Q: The target is a bacterial carrier domain-containing protein.

Target sequence: MDSALFLENIHEALNNQVDELTLETAFQELEKWDSLASVSTVAMIYAEYDVQVSGDELLSCKTLGELKNKIVQKQQMLS

Starting nanobody binder, numbered sequentially along the chain: QVQLQESGGGLVQPGGSLRLSCAASGSIDSISFMGWYRQVPGKERELVATIFTEDLTIFADSARGRFTISRGNAKNTVYLQMNNLKPEDTAVYYCWSMAVRHYGSPTWGQGTQVTVSS

Backbone model:
């Protein structure tokens, strides 16, 4: 998975209302992060990566890097 | 453009039940999230429940175990079954929808009042 594209997709899921994102970003601590951000991110993951990440699985990830790894793990389980 | 129409709100005594319905019409994307938020006057709108499939639902802690969410066979209707209602559940309940391919862009209904009072 391309990290730069992943970060752009996260930006889009948050309506580009955040400034700078990295794989080290603690995304649930962002000022703009709320329940809509959570659902939009789950929707983005399905749209762009064709896997389903539950709300609980999303909450288990501290950083965007951890979320990226979770998505890759789920893609491998479907193969 | 999607239009959402809520129904089923009303007045109920504590311990009672209500079933909310939301019908989507217009340009409905077949792959979408649907669900419910609620708002108590003077507070921010908060998640109640959302559903993509029966295997992918998201509930607020306050709703978990008391409320269930389901989707009609045509995927353009969502239902919220609310059991063991408490005065704290009094709020305006809003249906919402978000197409997967248009993530970040939710659509909101007009809201339906739920009042739990003895």
């Amino acid at each position: 998975m391309d990290s730069a594209l992943f970060l752009e997709n996260i930006h889009e899921a948050l309506n580009n209302q955040v400034d700078e994102l990295t794989l080290e970003t603690a995304f649930q601590e962002l000022e703009k992060w709320d329940s809509l951000a959570s659902v939009s991110t789950v929707a983005m993951i399905y749209a762009e990566y064709d896997v389903q990440v539950s709300g609980d699985e999303l909450l288990s990830c501290k950083t965007l890097g951890e979320l990226k790894n979770k998505i890759v793990q789920k893609q491998q389980m479907l193969s | 453009q999607v239009q959402l129409q809520e129904s089923g709100g009303g007045l109920v005594q504590p311990g009672g039940s209500l079933r909310l319905s939301c019908a989507a019409s217009g340009s409905i994307d077949s792959i979408s999230f649907m669900g419910w938020y609620r708002q108590v006057p003077g507070k921010e709108r908060e998640l109640v429940a959302t559903i993509f499939t029966e295997d992918l639902t998201i509930f607020a802690d306050s709703a978990r175990g008391r409320f269930t969410i389901s989707r009609g066979n045509a995927k353009n209707t969502v239902y919220l079954q609310m059991n063991n209602l408490k005065p704290e559940d009094t709020a305006v309940y809003y249906c919402w929808s978000m197409a997967v391919r248009h993530y970040g862009s939710p659509t909101w209904g007009q809201g339906t009042q739920v009042t739990v009072s003895s």

A: All structures and binding outcomes here come from computational prediction, not measurement.

Q: In the first trial, does F33R/V100L/G104L strengthen the binder's hold on the target?

A: No, predicted binding gets much weaker. In the starting design, our reference, CDR1's F33 packs against target V39, V42 and A43. In CDR3, V100 meets target Y46 and A47, while G104's backbone hydrogen-bonds to target N15 and S40. The variant has no reliable pose, but arginine plausibly suits that nonpolar patch poorly, and leucine may crowd the glycine's site.

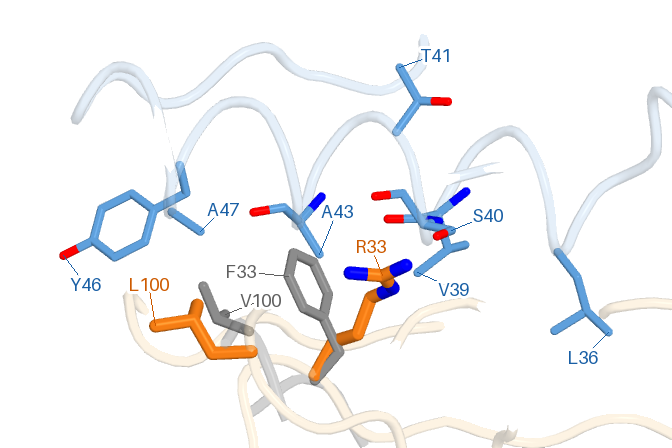
F33R and V100L laid onto the earlier pose near target V39, A43 and Y46, with old side chains gray, new ones orange and target residues blue. Throughout, dashed lines are the polar contacts of just the one model drawn; some don't hold up in repeat predictions, and the text doesn't count them.

Q: Does F33L/Y103F/G104D bind more tightly or more loosely than the reference?

A: Far more loosely, the model predicts. CDR3's Y103 normally lies against target E12, A13, A43, M44, A47 and E48, hydrogen-bonding to E48. Phenylalanine lacks the hydroxyl, leucine shrinks position 33, and aspartate brings negative charge near target E12. With the pose uncertain, these remain suspects.

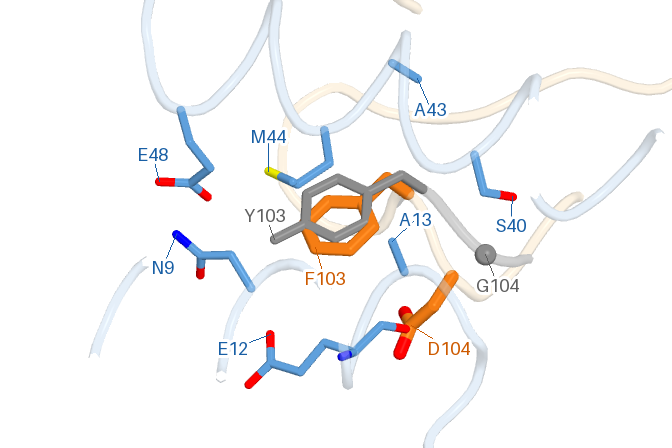
Y103F and G104D near target E12, M44 and E48.

Q: Does F52M/I58M/S105N still hold the target as well?

A: Yes, and it is predicted to hold better, so it becomes the reference. In CDR2, I58 only grazed target V39 and G55; the longer, flexible methionine packs against both and S38. M52 keeps phenylalanine's contact with target Y46 but drops Q52, and CDR3's N105 now brushes target N15. Framework R64 also gains a salt bridge to target D56. The fuller packing and charge pair may explain the gain, though no mutation is isolated.

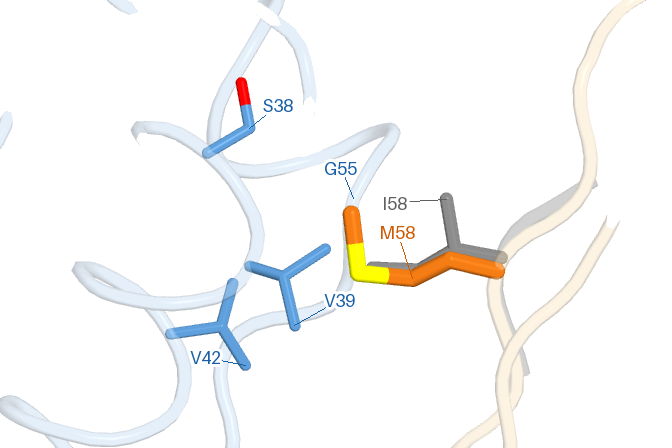
I58M beside target S38, V39 and G55.

Q: Is M52L/R101G/H102S a stronger binder than that new reference?

A: No, it is predicted to be weaker. L52 leaves target Y46 and just grazes A43, while CDR3 positions 101 and 102 have no steady contact before or after. Binder T53 picks up target Y46, but binder I31, Y37 and M98 lose packing on target Y46, L36 and V39, respectively. An altered loop shape might be responsible.

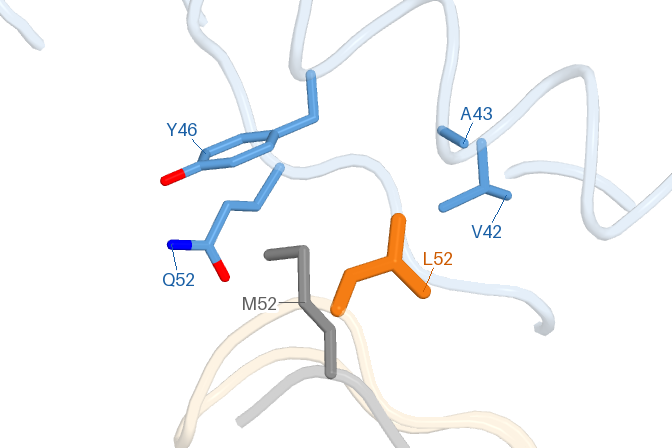
M52L near target A43, Y46 and Q52.

Q: Predict the consequence of L56H/Y103N/G104Q for target engagement.

A: Probably much weaker engagement, and no dependable pose emerges. CDR2's L56 had packed against target V42 and Q52, and histidine is more polar. CDR3 meanwhile trades its broad tyrosine ring for a small amide and gains bulk where glycine's backbone approached the target.

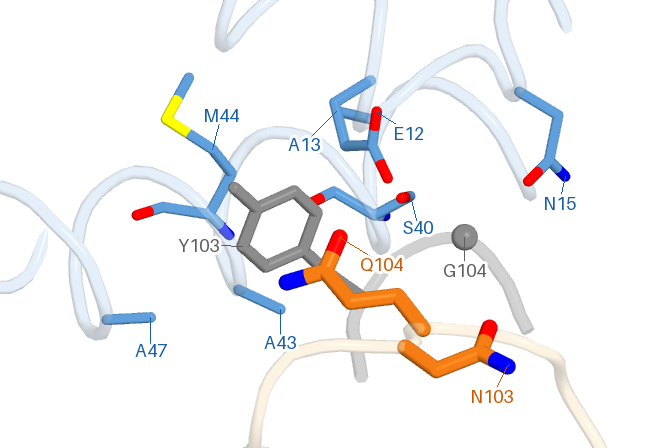
Y103N and G104Q laid onto the earlier pose near target N15, S40 and M44.

Q: Pick the word for T50S/D55T/Y103N binding: stronger or weaker?

A: Weaker, by a wide predicted margin. N103 packs only against target A13 and S40, without tyrosine's bond to E48. In CDR2, S50 barely reaches target V39, which threonine's methyl helped cover. T55 gains a hydrogen bond to target Q52 and R101 pairs with target E48, but R64's salt bridge goes. The new polar contacts apparently cannot offset the losses.

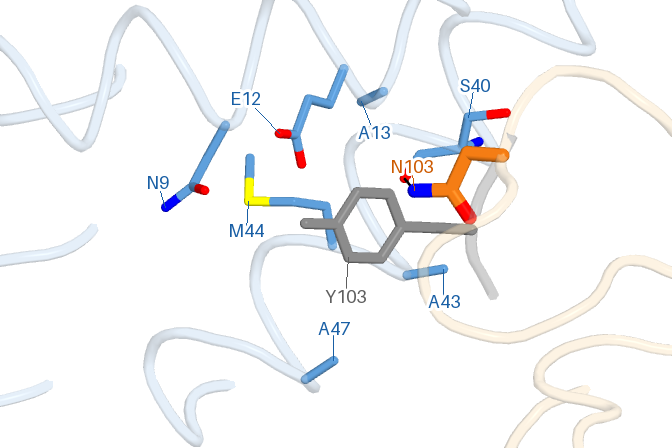
Y103N near target A13, S40 and M44.

Q: Does I31M/F33Y/Y103L strengthen binding?

A: No, computed binding falls sharply, leaving no trustworthy pose. Methionine replaces CDR1's compact contact with target Y46, and tyrosine adds a hydroxyl by nonpolar target V39 and A43. Leucine at 103 stays hydrophobic but cannot supply the hydrogen bond. Their separate effects are unknown.

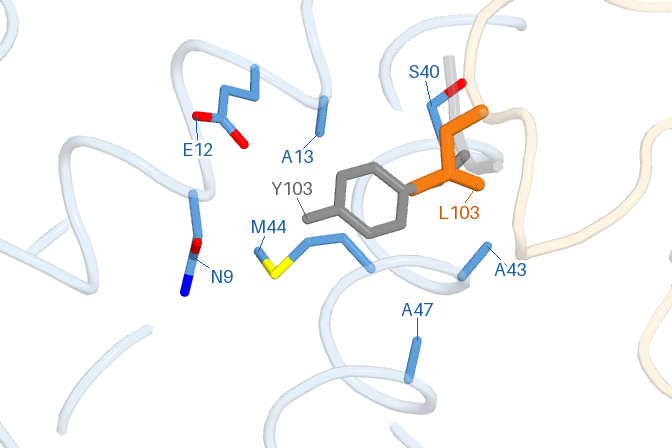
Y103L near target A13, A43 and M44.

Q: Is the grip of M58L/Y103H/G104S tighter or looser?

A: Much looser in the prediction, which cannot place the binder with confidence. Leucine shortens the side chain that reached target S38, V39 and G55. Histidine offers a smaller, more polar ring than tyrosine, and even serine might restrict a backbone shape that glycine allows.

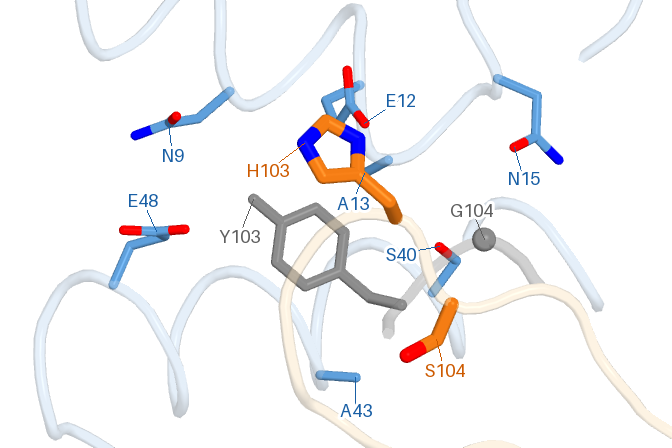
Y103H and G104S laid onto the earlier pose near target N15, S40 and E48.

Q: Does V100I/Y103F/N105L hold on as well as the reference?

A: No, it is expected to hold far less well. F103 still packs against target A13, A43, M44 and A47 but loses E12 and E48, hydrogen bond included, suggesting that the hydroxyl matters. However, I100 also merely brushes target A47, where valine packed against A43, Y46 and A47. L105 grazes target N15 as asparagine did.

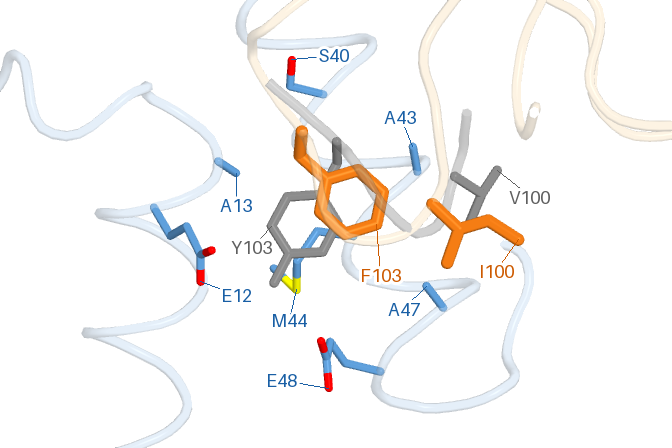
Y103F and V100I near target A43, A47 and E48.

Q: Is F33W/Y103A/N105T a stronger binder?

A: No, it is modelled as far weaker, with an unresolved pose. Alanine removes the ring spanning the target's helices around A13 and M44, and tryptophan may be oversized against target V39 and A43. Threonine replaces a residue that had only marginal contact.

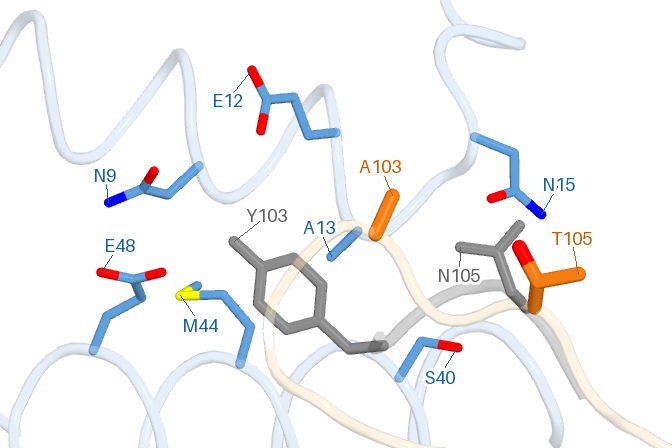
Y103A and N105T near target A13, N15 and M44.

Q: What should T53S/G104R/N105S do to engagement?

A: Probably weaken it greatly. R104 packs against target E12, but glycine's backbone bonds to target N15 and S40 disappear. Framework Y37 also loses its packing and backbone hydrogen bond with target L36. S53 newly grazes target Q52, and S105 drifts off target N15. Y103 is retained, so these losses point toward a need for glycine at 104, without proving it.

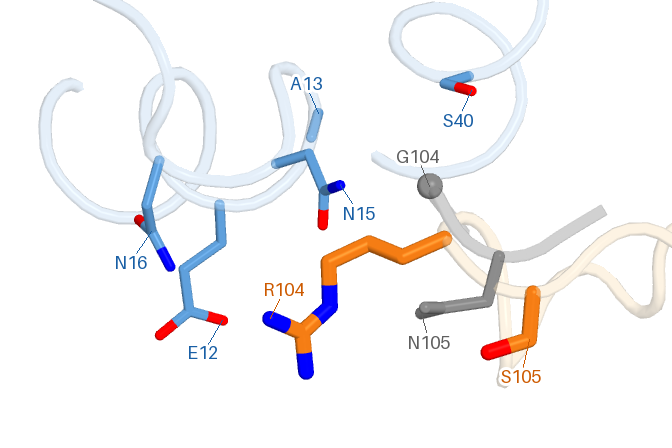
G104R and N105S near target E12, N15 and S40.

Q: Stronger or weaker for M52L/M98L/H102S?

A: Weaker, as predicted by the model. L52 still meets target Y46, CDR3's L98 keeps methionine's contacts with target V39 and S40, and position 102 remains uninvolved. Binder Y37 loses packing against target L36, but otherwise the contacts explain little.

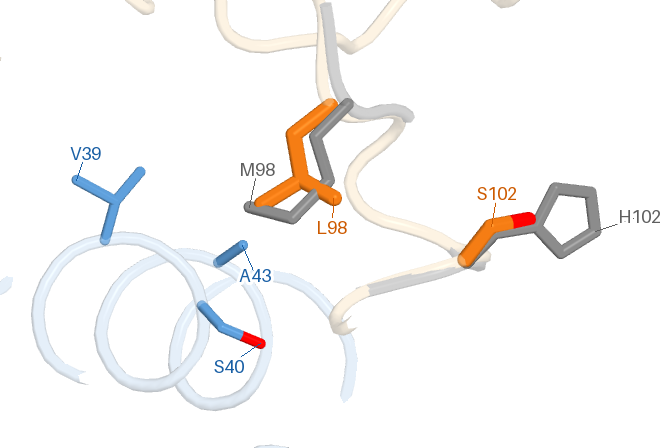
M98L and H102S near target V39, S40 and A43.

Q: Does M52F/Y103I/G104H strengthen binding?

A: No, predicted binding gets far weaker. The restored F52 packs against target Y46, like methionine. I103 covers only target S40, A43 and M44, losing the E48 bond. H104 hydrogen-bonds to the backbone of target E12 and A13 in place of glycine's bonds to N15 and S40. Binder V100 also leaves target Y46, suggesting that the loop sits differently.

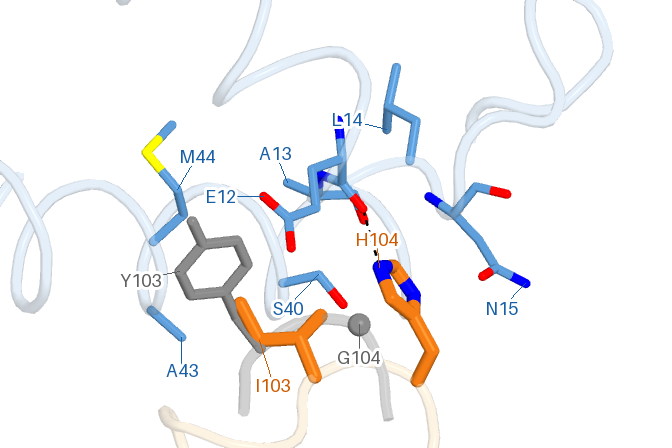
Y103I and G104H near target E12, A13 and M44.

Q: Would V100A/Y103L/N105W bind more tightly or more loosely?

A: Far more loosely, according to the model, and no convincing pose appears. Shrinking binder positions 100 and 103 plausibly strips packing from around target A43 and A47, while tryptophan adds considerable bulk near target N15.

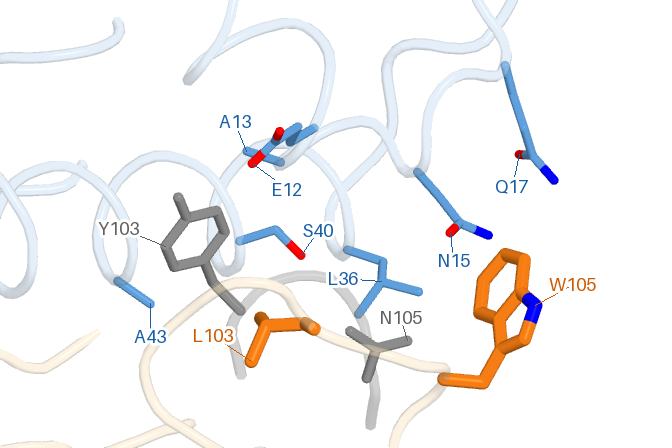
Y103L and N105W near target A13, N15 and A43.

Q: Does I31M/F33W/V100M keep its hold?

A: No, its predicted hold is much poorer. M31 keeps target Y46, but W33 exchanges target V39 for V42 while retaining A43, and M100 keeps only target A47. Binder L56 and M58 shift contacts too. Although Y103 and G104 are unchanged, larger hydrophobic side chains seem to disturb the fit.

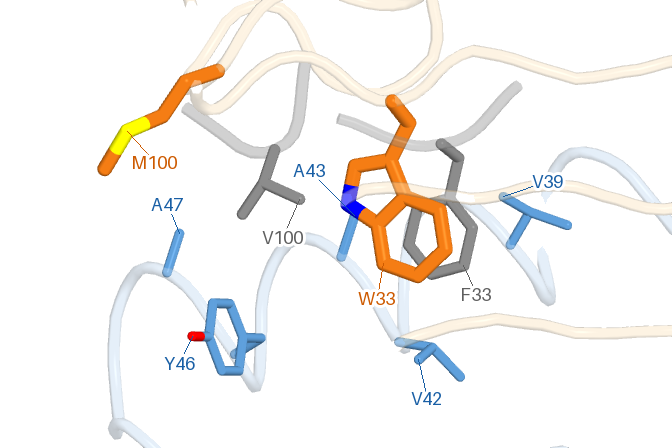
F33W and V100M near target V42, A43 and A47.

Q: Is M52L/D55E/W96M stronger than the reference?

A: Yes, it is predicted to be stronger and becomes the new reference. L52 retains target Y46, while E55 loses aspartate's faint contact with target Q52. At CDR3's base, tryptophan packed against target L36 and V39; M96 only brushes V39. Binder M98 gains target L36 and L56 gains target S54, although T50 leaves target V39. Removing bulk may let neighbors settle. M52L also appeared in weaker variants, so it cannot be credited alone.

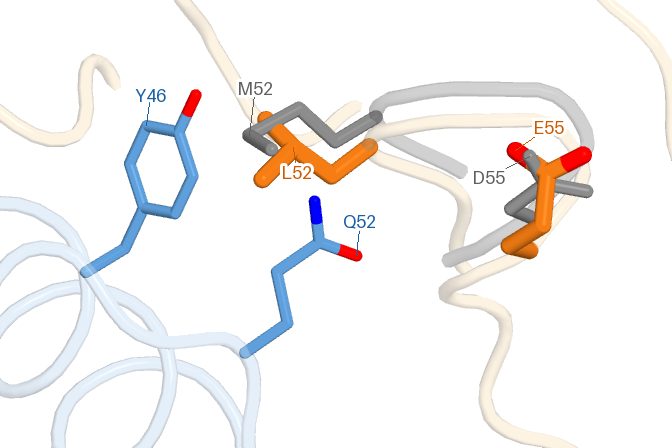
M52L and D55E near target Y46 and Q52.

Q: Predict the effect of F33E/M98I/Y103K on engagement.

A: Probably weaker engagement than the new reference. E33 keeps target A43 but loses V39 and V42, I98 loses target L36, and K103 barely reaches target E12. Lysine evidently does not reproduce tyrosine's packing, despite the acidic neighbors. Binder T50 and L52 take up target V39 and V42, perhaps cushioning the loss.

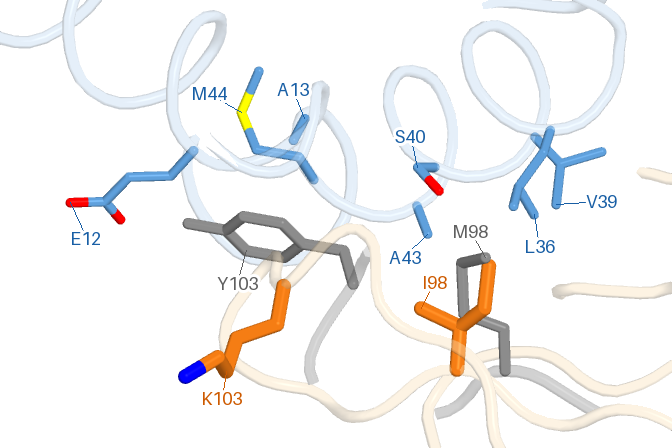
Y103K and M98I near target E12, V39 and M44.

Q: Which word fits M58Y/Y103S/G104N, stronger or weaker?

A: Weaker, and greatly so in the prediction. Y58 preserves methionine's contacts with target S38, V39 and G55. S103 and N104 merely brush target N15, giving up the tyrosine's packing and both residues' hydrogen bonds, which makes CDR3 the likelier cause.

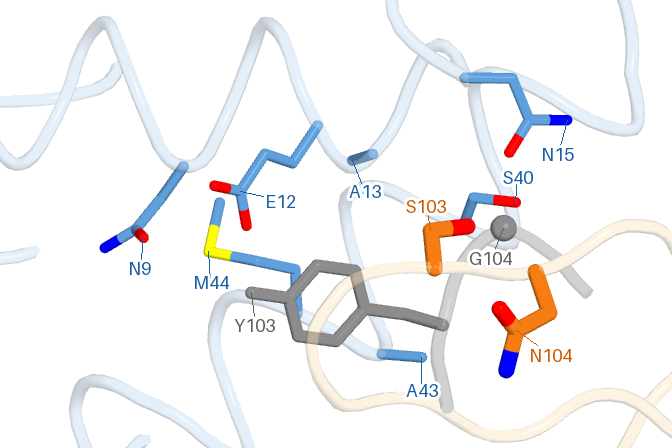
Y103S and G104N near target N15, S40 and M44.

Q: Does R101G/H102S/N105D strengthen binding?

A: No, computed binding gets much weaker. Positions 101 and 102 still make no steady contact, and D105 grazes target N15 as before. Binder T53 gains target Y46 and Q52, but I31 loses target Y46, F33 loses target V42, and R64's salt bridge breaks. Local contacts do not explain this; changed loop flexibility or added negative charge near an acidic target might.

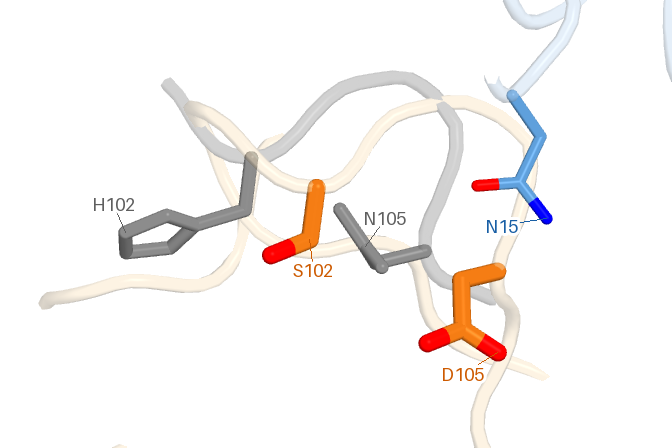
N105D and H102S with target N15.

Q: Which design is best overall?

A: The one from trial 16, carrying F52L/D55E/I58M/W96M/S105N relative to the start. It has a confidently modelled interface and is predicted to bind far better than the starting design.

Final sequence: QVQLQESGGGLVQPGGSLRLSCAASGSIDSISFMGWYRQVPGKERELVATILTEELTMFADSARGRFTISRGNAKNTVYLQMNNLKPEDTAVYYCMSMAVRHYGNPTWGQGTQVTVSS

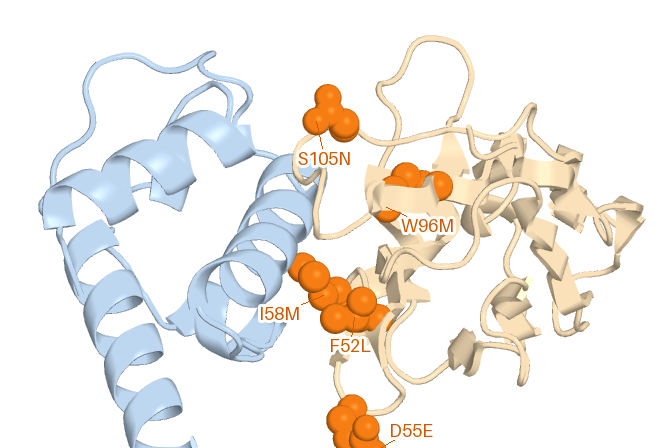
The whole final complex, target pale blue and binder pale orange, with side chains that differ from the start as orange spheres.

Q: What does this target want from a binder?

A: The predictions favor tyrosine at binder position 103, packing between the target's helices and hydrogen-bonding to its E48, followed by glycine, whose backbone bonds to target N15 and S40. Every variant replacing either fares worse, though always alongside other mutations.

They also favor well-fitted hydrophobic side chains along the target helix from L36 to A47: binder I31 and L52 against Y46, F33 over V39, V42 and A43, M98 against L36, V39 and S40, and compact V100 by A43, Y46 and A47. Binder L56 and M58 extend the packing toward the target's Q52 to G55 stretch. In the framework, L47 meets target S35, Y37 bonds to target L36's backbone, and R64 pairs with target D56.

The predictions argue against charge or extra bulk at binder position 33, resizing V100, and any side chain at 104. They also caution against treating R101 and H102 as free to change, since residues without steady contacts may still shape the loop.